Mutating an antibody Fv against a Hop2 winged helix domain protein

The target is Homologous-pairing protein 2 winged helix domain-containing protein: MADSQANSVPRQPGEPPPEQVYAEMNPCEPYSVSNIVDTFEDTSRWTVQRRLNTLVEDGKISKKKHGENRVSYWIPK

The starting Fv, with heavy (HC) and light (LC) chains each numbered sequentially: VH: QVQLLESGAVLARPGTSVKISCKASGFTSTNFEMHWVKQRPGQGLEWIGGNISDDGDTMYDPKFQGRVTITADTSTSTVFMELSSLRSEDTAVYYCARLTAGELRYWGQGTLVTVSS VL: DIQMTQSPSSLSASVGDRVTITCKASQDIYNLLSWYQQKPEKAPKSLIYYADNLADGVPSRFSGSGSGTDYTLTISSLQPEDFATYYCLQNFGDAFTFGGGTKVEIK

Predicted starting complex, target first:
């Protein structure tokens, strides 16, 4: 694949590790779980949600709940 | 002090259902990732499934798919596991556990389910 | 599903011995592996997370190592309270998988 995306990390199917999910995020941009799921082949919302939770607990990304069903994740400045 | 408290032991008949509760208290995070683990007498640990409270997804081990339902009530910080069509091999202790920082850090005390023949 | 092969299934050791327990995953699990100790009729207790991080309150004689598919739990000098069953867990896959367990018994 031509790396048209700024992160230059190859797309991986299935179950991406946390560092691969992080690599798909641009700093200071908000993402939903669905935004992240759309960047991977054959990856479930379950997997992506767990990777994002790991990244939040590791202090690498931030999370904000905007209501009952809306959550944003981002790499803080 | 953080705690996971499970509902009491159950004696059930084959073919019926059981619903076990796991109430979380003392946690400061609003985001739960809760898992259920089965242990038959004298046997090892077996993952049943899990639930994430915020964006609310659930995953089950395929061998339990169709017989297990995991739900959560965030207003009471309680997670439930319902197992249907009970059989003798379902006699086990059932643990709830919370994933935190890459580990199942907090565990309930276990709920013994006995399926009588 | 990701298979976890834990060995040995049991071992006998004396106080002061060095004990090594291994888990092998059927694919790379990117260090998303944890170790647990369980004593009879008790819930499991977390020992190690992310392959090599010691959980809070766990004695420094416990250590984890490994990467990729091969992971090891080491007890550097076995104590009387360490006689228990040990399990690894991978949480990389959609379905979590425990190893089969290792029962550590007094010789």
């Amino acid at each position: 694949m031509a790396d048209s995306q700024a992160n230059s990390v190859p797309r991986q199917p299935g179950e991406p590790p946390p560092e691969q999910v992080y690599a798909e995020m641009n700093p200071c941009e908000p993402y939903s779980v669905s935004n992240i799921v759309d960047t991977f082949e054959d990856t479930s919302r379950w997997t992506v949600q767990r990777r994002l939770n790991t990244l939040v607990e590791d202090g690498k990304i931030s999370k904000k709940k905007h209501g009952e069903n809306r959550v944003s994740y981002w790499i803080p400045k | 002090q953080v705690q996971l408290l499970e509902s009491g032991a159950v004696l059930a008949r084959p073919g019926t259902s059981v619903k076990i509760s796991c109430k979380a208290s003392g946690f400061t995070s609003t985001n739960f990732e809760m898992h259920w683990v089965k242990q038959r007498p004298g046997q090892g640990l077996e993952w049943i499934g899990g639930n994430i409270s915020d964006d609310g997804d659930t995953m089950y081990d395929p061998k339990f798919q169709g017989r297990v339902t995991i739900t959560a009530d965030t207003s009471t910080s309680t997670v439930f596991m319902e197992l249907s069509s009970l059989r003798s091999e379902d006699t086990a202790v059932y643990y709830c556990a919370r994933l935190t920082a890459g580990e199942l850090r907090y565990w309930g005390q276990g709920t013994l389910v006995t399926v009588s023949s | 599903d990701i298979q976890m092969t834990q060995s040995p299934s049991s071992l006998s050791a004396s106080v002061g011995d060095r004990v090594t327990i291994t888990c092998k995953a059927s694919q790379d699990i990117y260090n998303l592996l944890s170790w647990y100790q369980q004593k009879p009729e008790k819930a499991p207790k977390s020992l190690i997370y992310y392959a090599d991080n010691l959980a809070d309150g766990v004695p420094s004689r416990f250590s984890g190592s490994g990467s990729g598919t091969d992971y090891t739990l080491t007890i550097s000098s076995l104590q009387p309270e360490d006689f228990a069953t040990y399990y690894c867990l991978q949480n990389f896959g959609d379905a979590f998988t425990f190893g089969g367990g290792t029962k550590v018994e007094i010789k």

All structures and binding effects here are predicted by computer, and none has been measured.

Trial 1, HC Gly50Ser/LC Phe92Val, comes out behind the starting design in the prediction. HC Ser50 adds a hydrogen bond to target Arg50, but LC Val92 in CDR-L3 loses the phenyl ring's contact with target Pro17 and Arg51, probably for lack of reach. The binder also repositions, and neither mutation is kept.

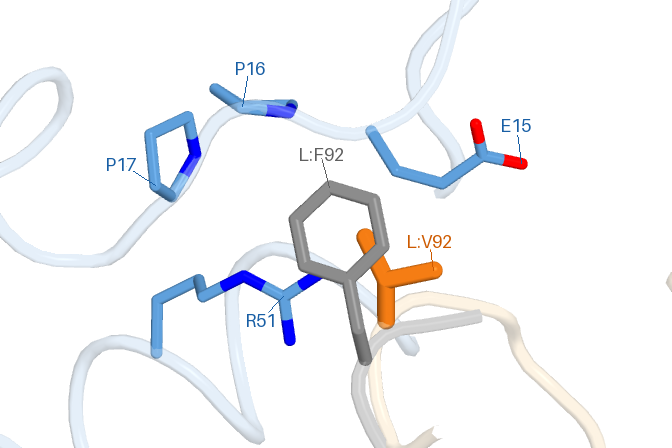
LC Phe92Val beside target Glu15, Pro17 and Arg51, with the old side chain gray, the new one orange and target residues blue. Dashes in these pictures mark polar contacts in a single prediction; the text counts only contacts that most of the models share.

Trial 2 is LC Gly93Leu/Asp94Asn, and predicted affinity decreases sharply. Originally, the LC Gly93 backbone hydrogen-bonds to target Arg50, while LC Asp94 bonds to target Glu15, Ser44, Trp46 and Thr47. The mutant cannot be placed reliably, so crowding or the lost charge are only guesses at a cause.

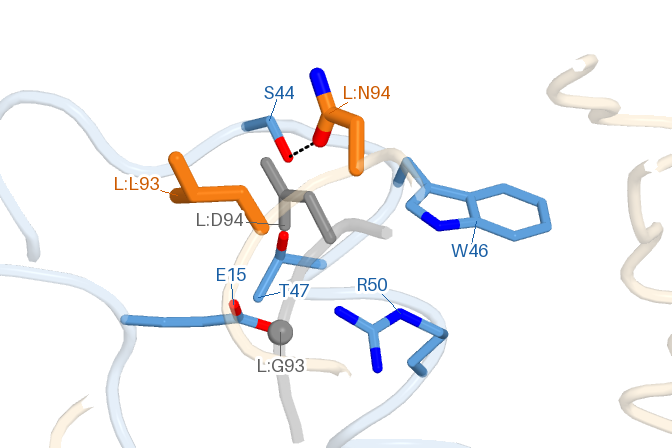
LC Gly93Leu/Asp94Asn with target Glu15, Ser44, Trp46, Thr47 and Arg50.

Trial 3, LC Tyr30Val/Tyr50Trp, falls far behind in the prediction. LC Tyr30 in CDR-L1 had rested against target Pro17, and LC Tyr50 in CDR-L2 against target Thr54 and Asp58, hydrogen-bonding to the latter. No dependable complex emerges to show which tyrosine is missed more.

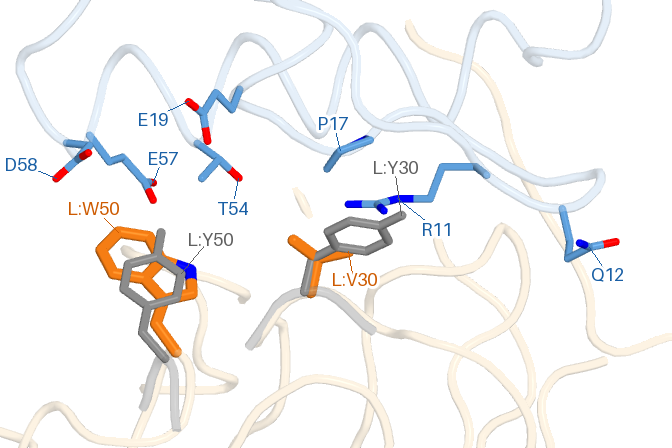
LC Tyr30Val/Tyr50Trp with target Pro17, Thr54 and Asp58.

With LC Gly93Thr/Asp94Glu in trial 4, predicted affinity decreases steeply, leaving the starting design in place. The binding arrangement is again uncertain. Glutamate preserves the charge, so charge alone apparently cannot sustain this loop's hydrogen bonds around target Trp46 and Thr47.

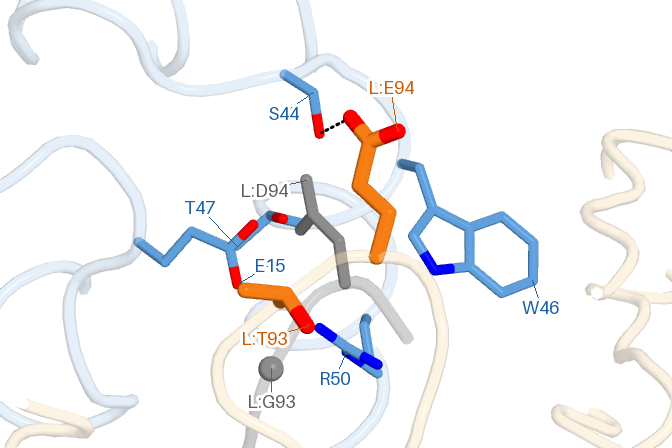
LC Gly93Thr/Asp94Glu with target Glu15, Ser44, Trp46, Thr47 and Arg50.

Trial 5, HC Glu33Pro/Asp57Leu, comes out behind in the prediction and is dropped. In CDR-H2, HC Leu57 settles against target Arg45, Trp46 and Gln49, an area the aspartate only grazed. In CDR-H1, however, HC Pro33 gives up the glutamate's contact with target Arg50.

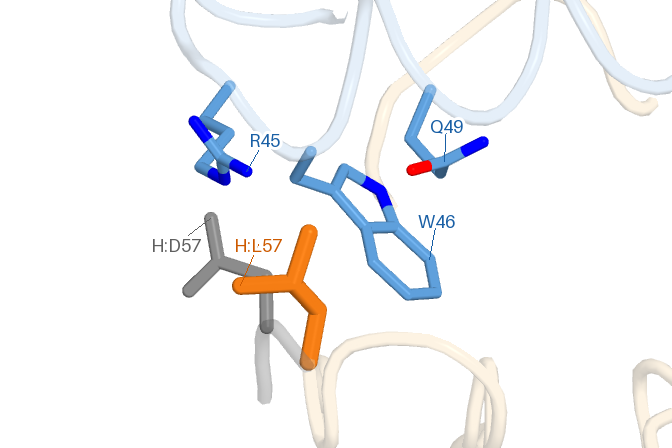
HC Asp57Leu with target Arg45, Trp46 and Gln49.

Trial 6 is HC Asp57Leu/Thr58Val. Predicted affinity increases, making this the best design so far. HC Leu57 makes the same contacts as before, while HC Val58, like the threonine, only skims target Trp46. Leucine suits an indole ring and the hydrocarbon stretches of arginine and glutamine, so it probably supplies the gain, which would implicate the proline in trial 5.

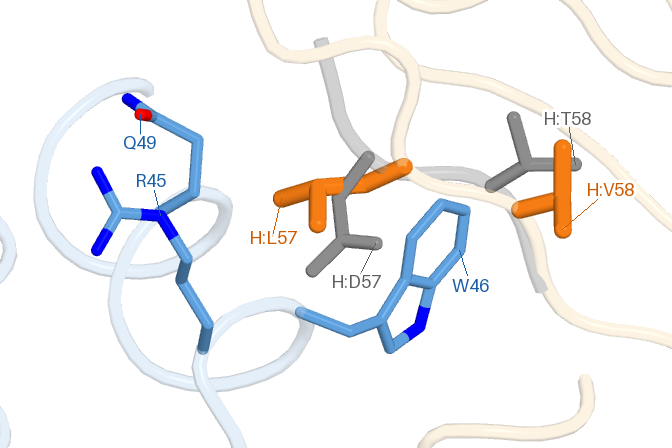
HC Asp57Leu/Thr58Val with target Arg45, Trp46 and Gln49.

Trial 7, HC Asp54Glu/LC Asn91Asp, comes out ahead in the prediction and becomes the best design so far. The longer HC Glu54 trades a salt bridge with target Lys65 for one with Lys63 and reaches target Gln49. LC Asp91 retains its backbone hydrogen bond to target Arg50 and adds a salt bridge. Both acids suit their basic neighbors, and either could account for the gain.

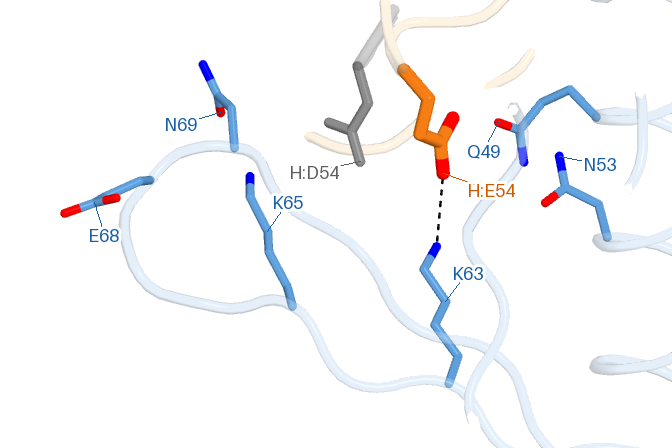
HC Asp54Glu with target Gln49, Lys63 and Lys65.

In trial 8, HC His35Met/Ile52His/Asp55Tyr/Met59Tyr brings a large decrease in predicted affinity and is discarded. HC Met35 and Tyr59 still touch target Trp46, but HC His52 leaves Trp46 and Arg50 and hydrogen-bonds to target Asn53. HC Tyr55 exchanges a salt bridge with target Arg45 for contact with Gln49 and Val71. Target Arg50 also loses its salt bridges to HC Glu33 and LC Asp91, a likely cost.

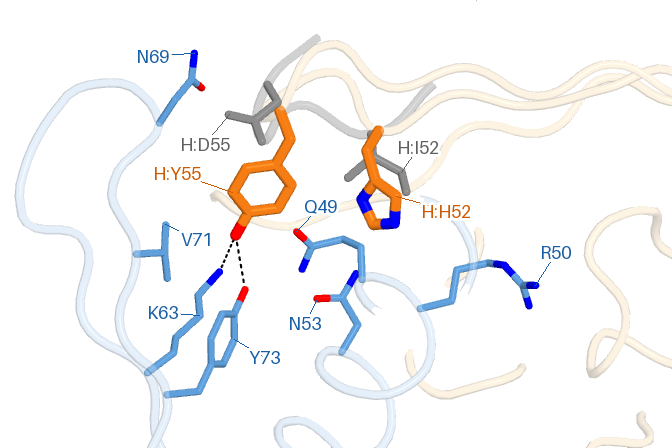
HC Ile52His/Asp55Tyr with target Gln49, Arg50, Asn53 and Val71.

Trial 9, LC Asp91Ile/Phe92Asp, lands far behind in the prediction and is also discarded. LC Ile91 keeps the backbone bond to target Arg50 but cannot pair with its charge. LC Asp92 forms a salt bridge with target Arg51, which seems poor compensation for that loss and for the ring that covered target Glu15, Pro17 and Arg51.

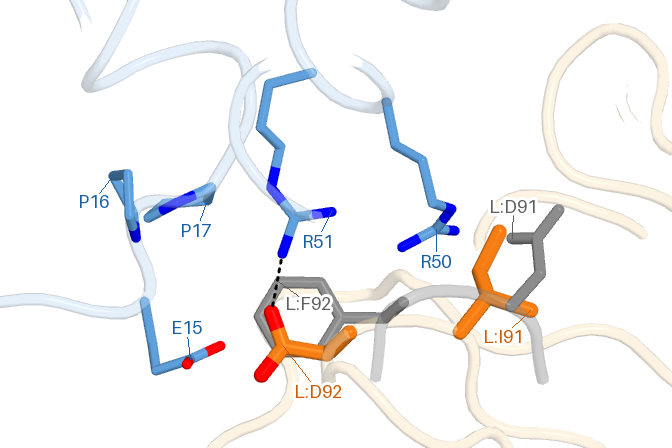
LC Asp91Ile/Phe92Asp with target Glu15, Pro17, Arg50 and Arg51.

Predicted affinity decreases with LC Tyr50Leu/Phe96Met in trial 10, so both rings stay. LC Tyr50 was by now only brushing target Thr54, Glu57 and Asp58, and leucine makes no lasting contact. LC Met96 hardly reaches target Arg50, and the LC Asp91 salt bridge disappears. The flat LC Phe96 ring may help hold that arginine in position.

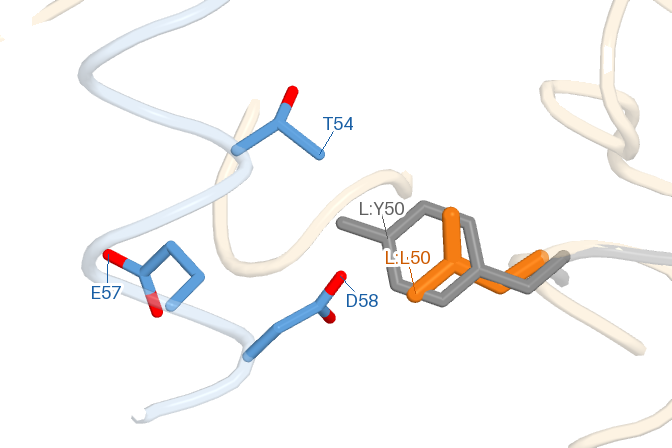
LC Tyr50Leu with target Thr54, Glu57 and Asp58.

Trial 11, HC Asn31Asp/Val58Pro with LC Tyr30His/Gly93Ser, comes out about level in the prediction and is not adopted. HC Asp31 gains salt bridges to target Lys63 and Lys65, and HC Pro58 meets target Ala6 and Asn7. LC His30 adds a hydrogen bond to target Glu19, and LC Ser93 touches target Pro13. But the binder moves, pulling HC His35 and Leu57 off target Trp46, which may cancel the gains.

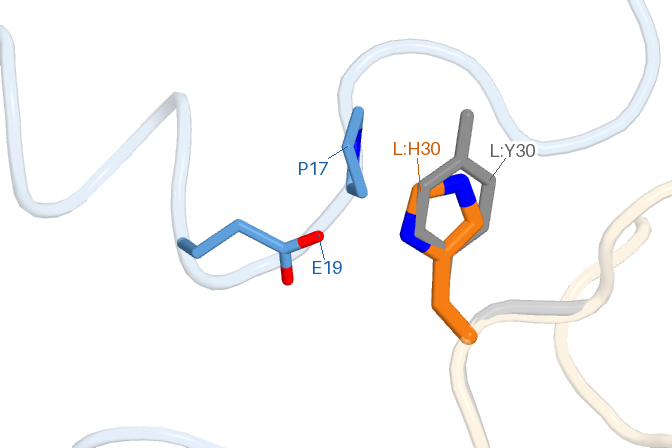
LC Tyr30His with target Pro17 and Glu19, the old binder overlaid on the new pose.

Trial 12 is HC Asp55Ser/LC Phe92Trp, and predicted affinity decreases greatly, so neither is kept. HC Ser55 touches target Gln49 in place of the Arg45 salt bridge. LC Trp92 reaches target Pro13 and Gly14, but the binder shifts, separating LC Tyr30 from target Pro17. The indole may be too bulky here.

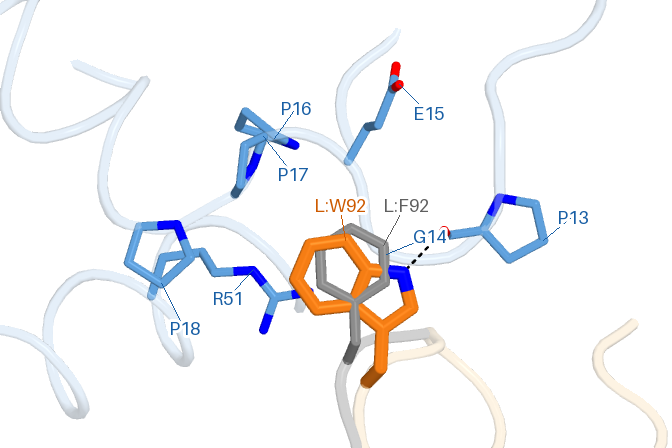
LC Phe92Trp with target Pro13, Gly14, Pro17 and Arg51.

Trial 13, HC Asp55Asn/Ala101Ser with LC Ala55Glu/Phe92Tyr, comes out ahead in the prediction, and all four mutations carry forward. LC Tyr92 preserves the ring contacts with target Pro17 and Arg51 and adds hydrogen bonds to the backbone of target Gly14 and Glu15, a plausible source of the gain. HC Asn55 hydrogen-bonds to target Gln49, so the lost Arg45 salt bridge appears dispensable. HC Ser101 in CDR-H3 retains a backbone bond to target Glu57, and LC Glu55 makes no consistent contact.

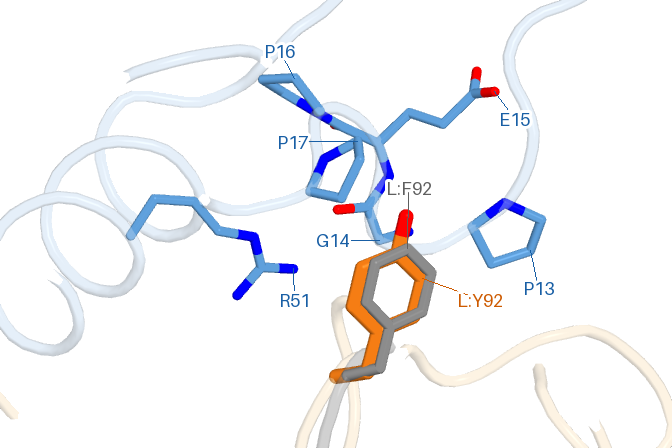
LC Phe92Tyr with target Gly14, Glu15, Pro17 and Arg51.

Trial 14, HC Glu33Pro/Gly102Ser, trails the best design so far in the prediction. Proline removes the HC Glu33 salt bridge with target Arg50, and that arginine switches from LC Asp91 to LC Asp94. HC Ser102 loses the glycine's faint contact with target Glu57. Neither mutation is retained.

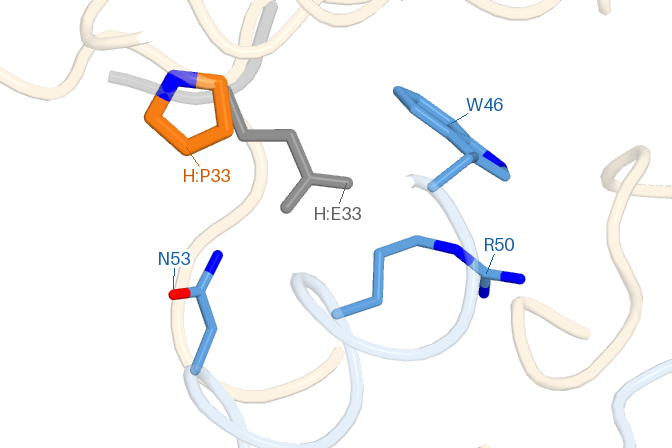
HC Glu33Pro with target Trp46, Arg50 and Asn53.

For HC Glu33Pro/Val58Thr in trial 15, predicted affinity decreases sharply. HC Pro33 merely grazes target Asn53, and target Arg50 again loses HC Glu33 and LC Asp91 while pairing with LC Asp94. HC Thr58 skims target Trp46 just as valine did. The proline is the likely culprit, though the contacts do not explain why this drop exceeds the previous one.

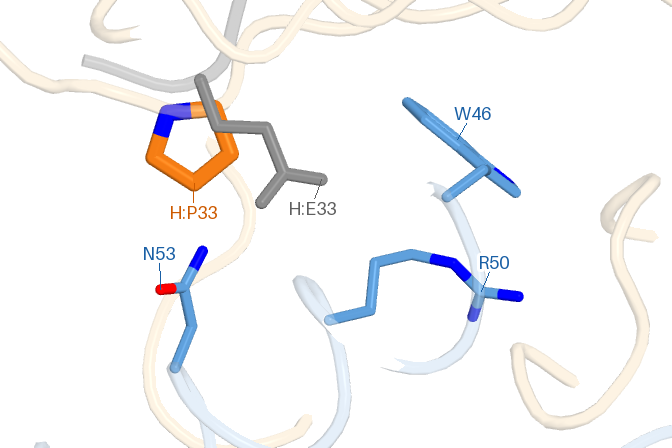
HC Glu33Pro with target Trp46, Arg50 and Asn53.

The best design overall comes from trial 13, far ahead of the start in predicted affinity and with a confidently modelled interface. It carries HC Asp54Glu/Asp55Asn/Asp57Leu/Thr58Val/Ala101Ser and LC Ala55Glu/Asn91Asp/Phe92Tyr.

Its sequence is: VH: QVQLLESGAVLARPGTSVKISCKASGFTSTNFEMHWVKQRPGQGLEWIGGNISENGLVMYDPKFQGRVTITADTSTSTVFMELSSLRSEDTAVYYCARLTSGELRYWGQGTLVTVSS VL: DIQMTQSPSSLSASVGDRVTITCKASQDIYNLLSWYQQKPEKAPKSLIYYADNLEDGVPSRFSGSGSGTDYTLTISSLQPEDFATYYCLQDYGDAFTFGGGTKVEIK

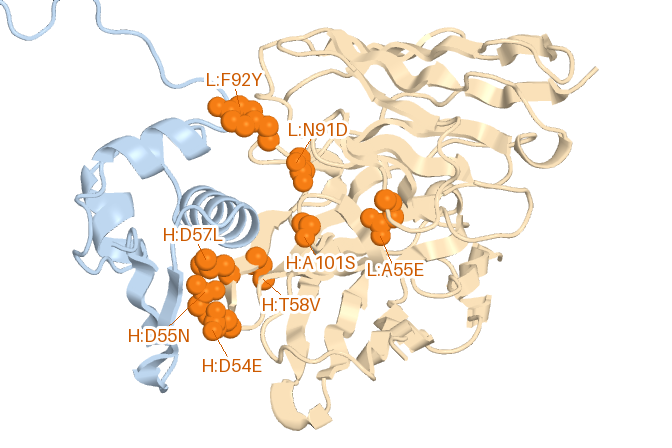
The final complex, with the target pale blue, the binder pale orange and side chains that differ from the start as orange spheres.

The predictions favor a binder built around target Arg50 and Trp46. Arg50 is best served by acids at HC 33 and LC 91, with LC Phe96 alongside. Trp46 suits nonpolar contact from HC Ile52, Leu57 and Met59, together with HC His35. Nearby, the favored design offers HC Glu54 to target Lys63 and Lys65, and HC Asn55 to target Gln49. The target's proline-rich loop suits tyrosines at LC 30 and 92, the latter combining ring contact with hydrogen bonds to the target backbone.

The predictions also favor keeping LC Tyr50 and the LC Gly93 and Asp94 pair. They argue against proline at HC 33, against valine, aspartate or tryptophan at LC 92, and against new contacts that cost the grip on target Arg50 or Trp46. Since every trial combined mutations, these single-position preferences remain inferences.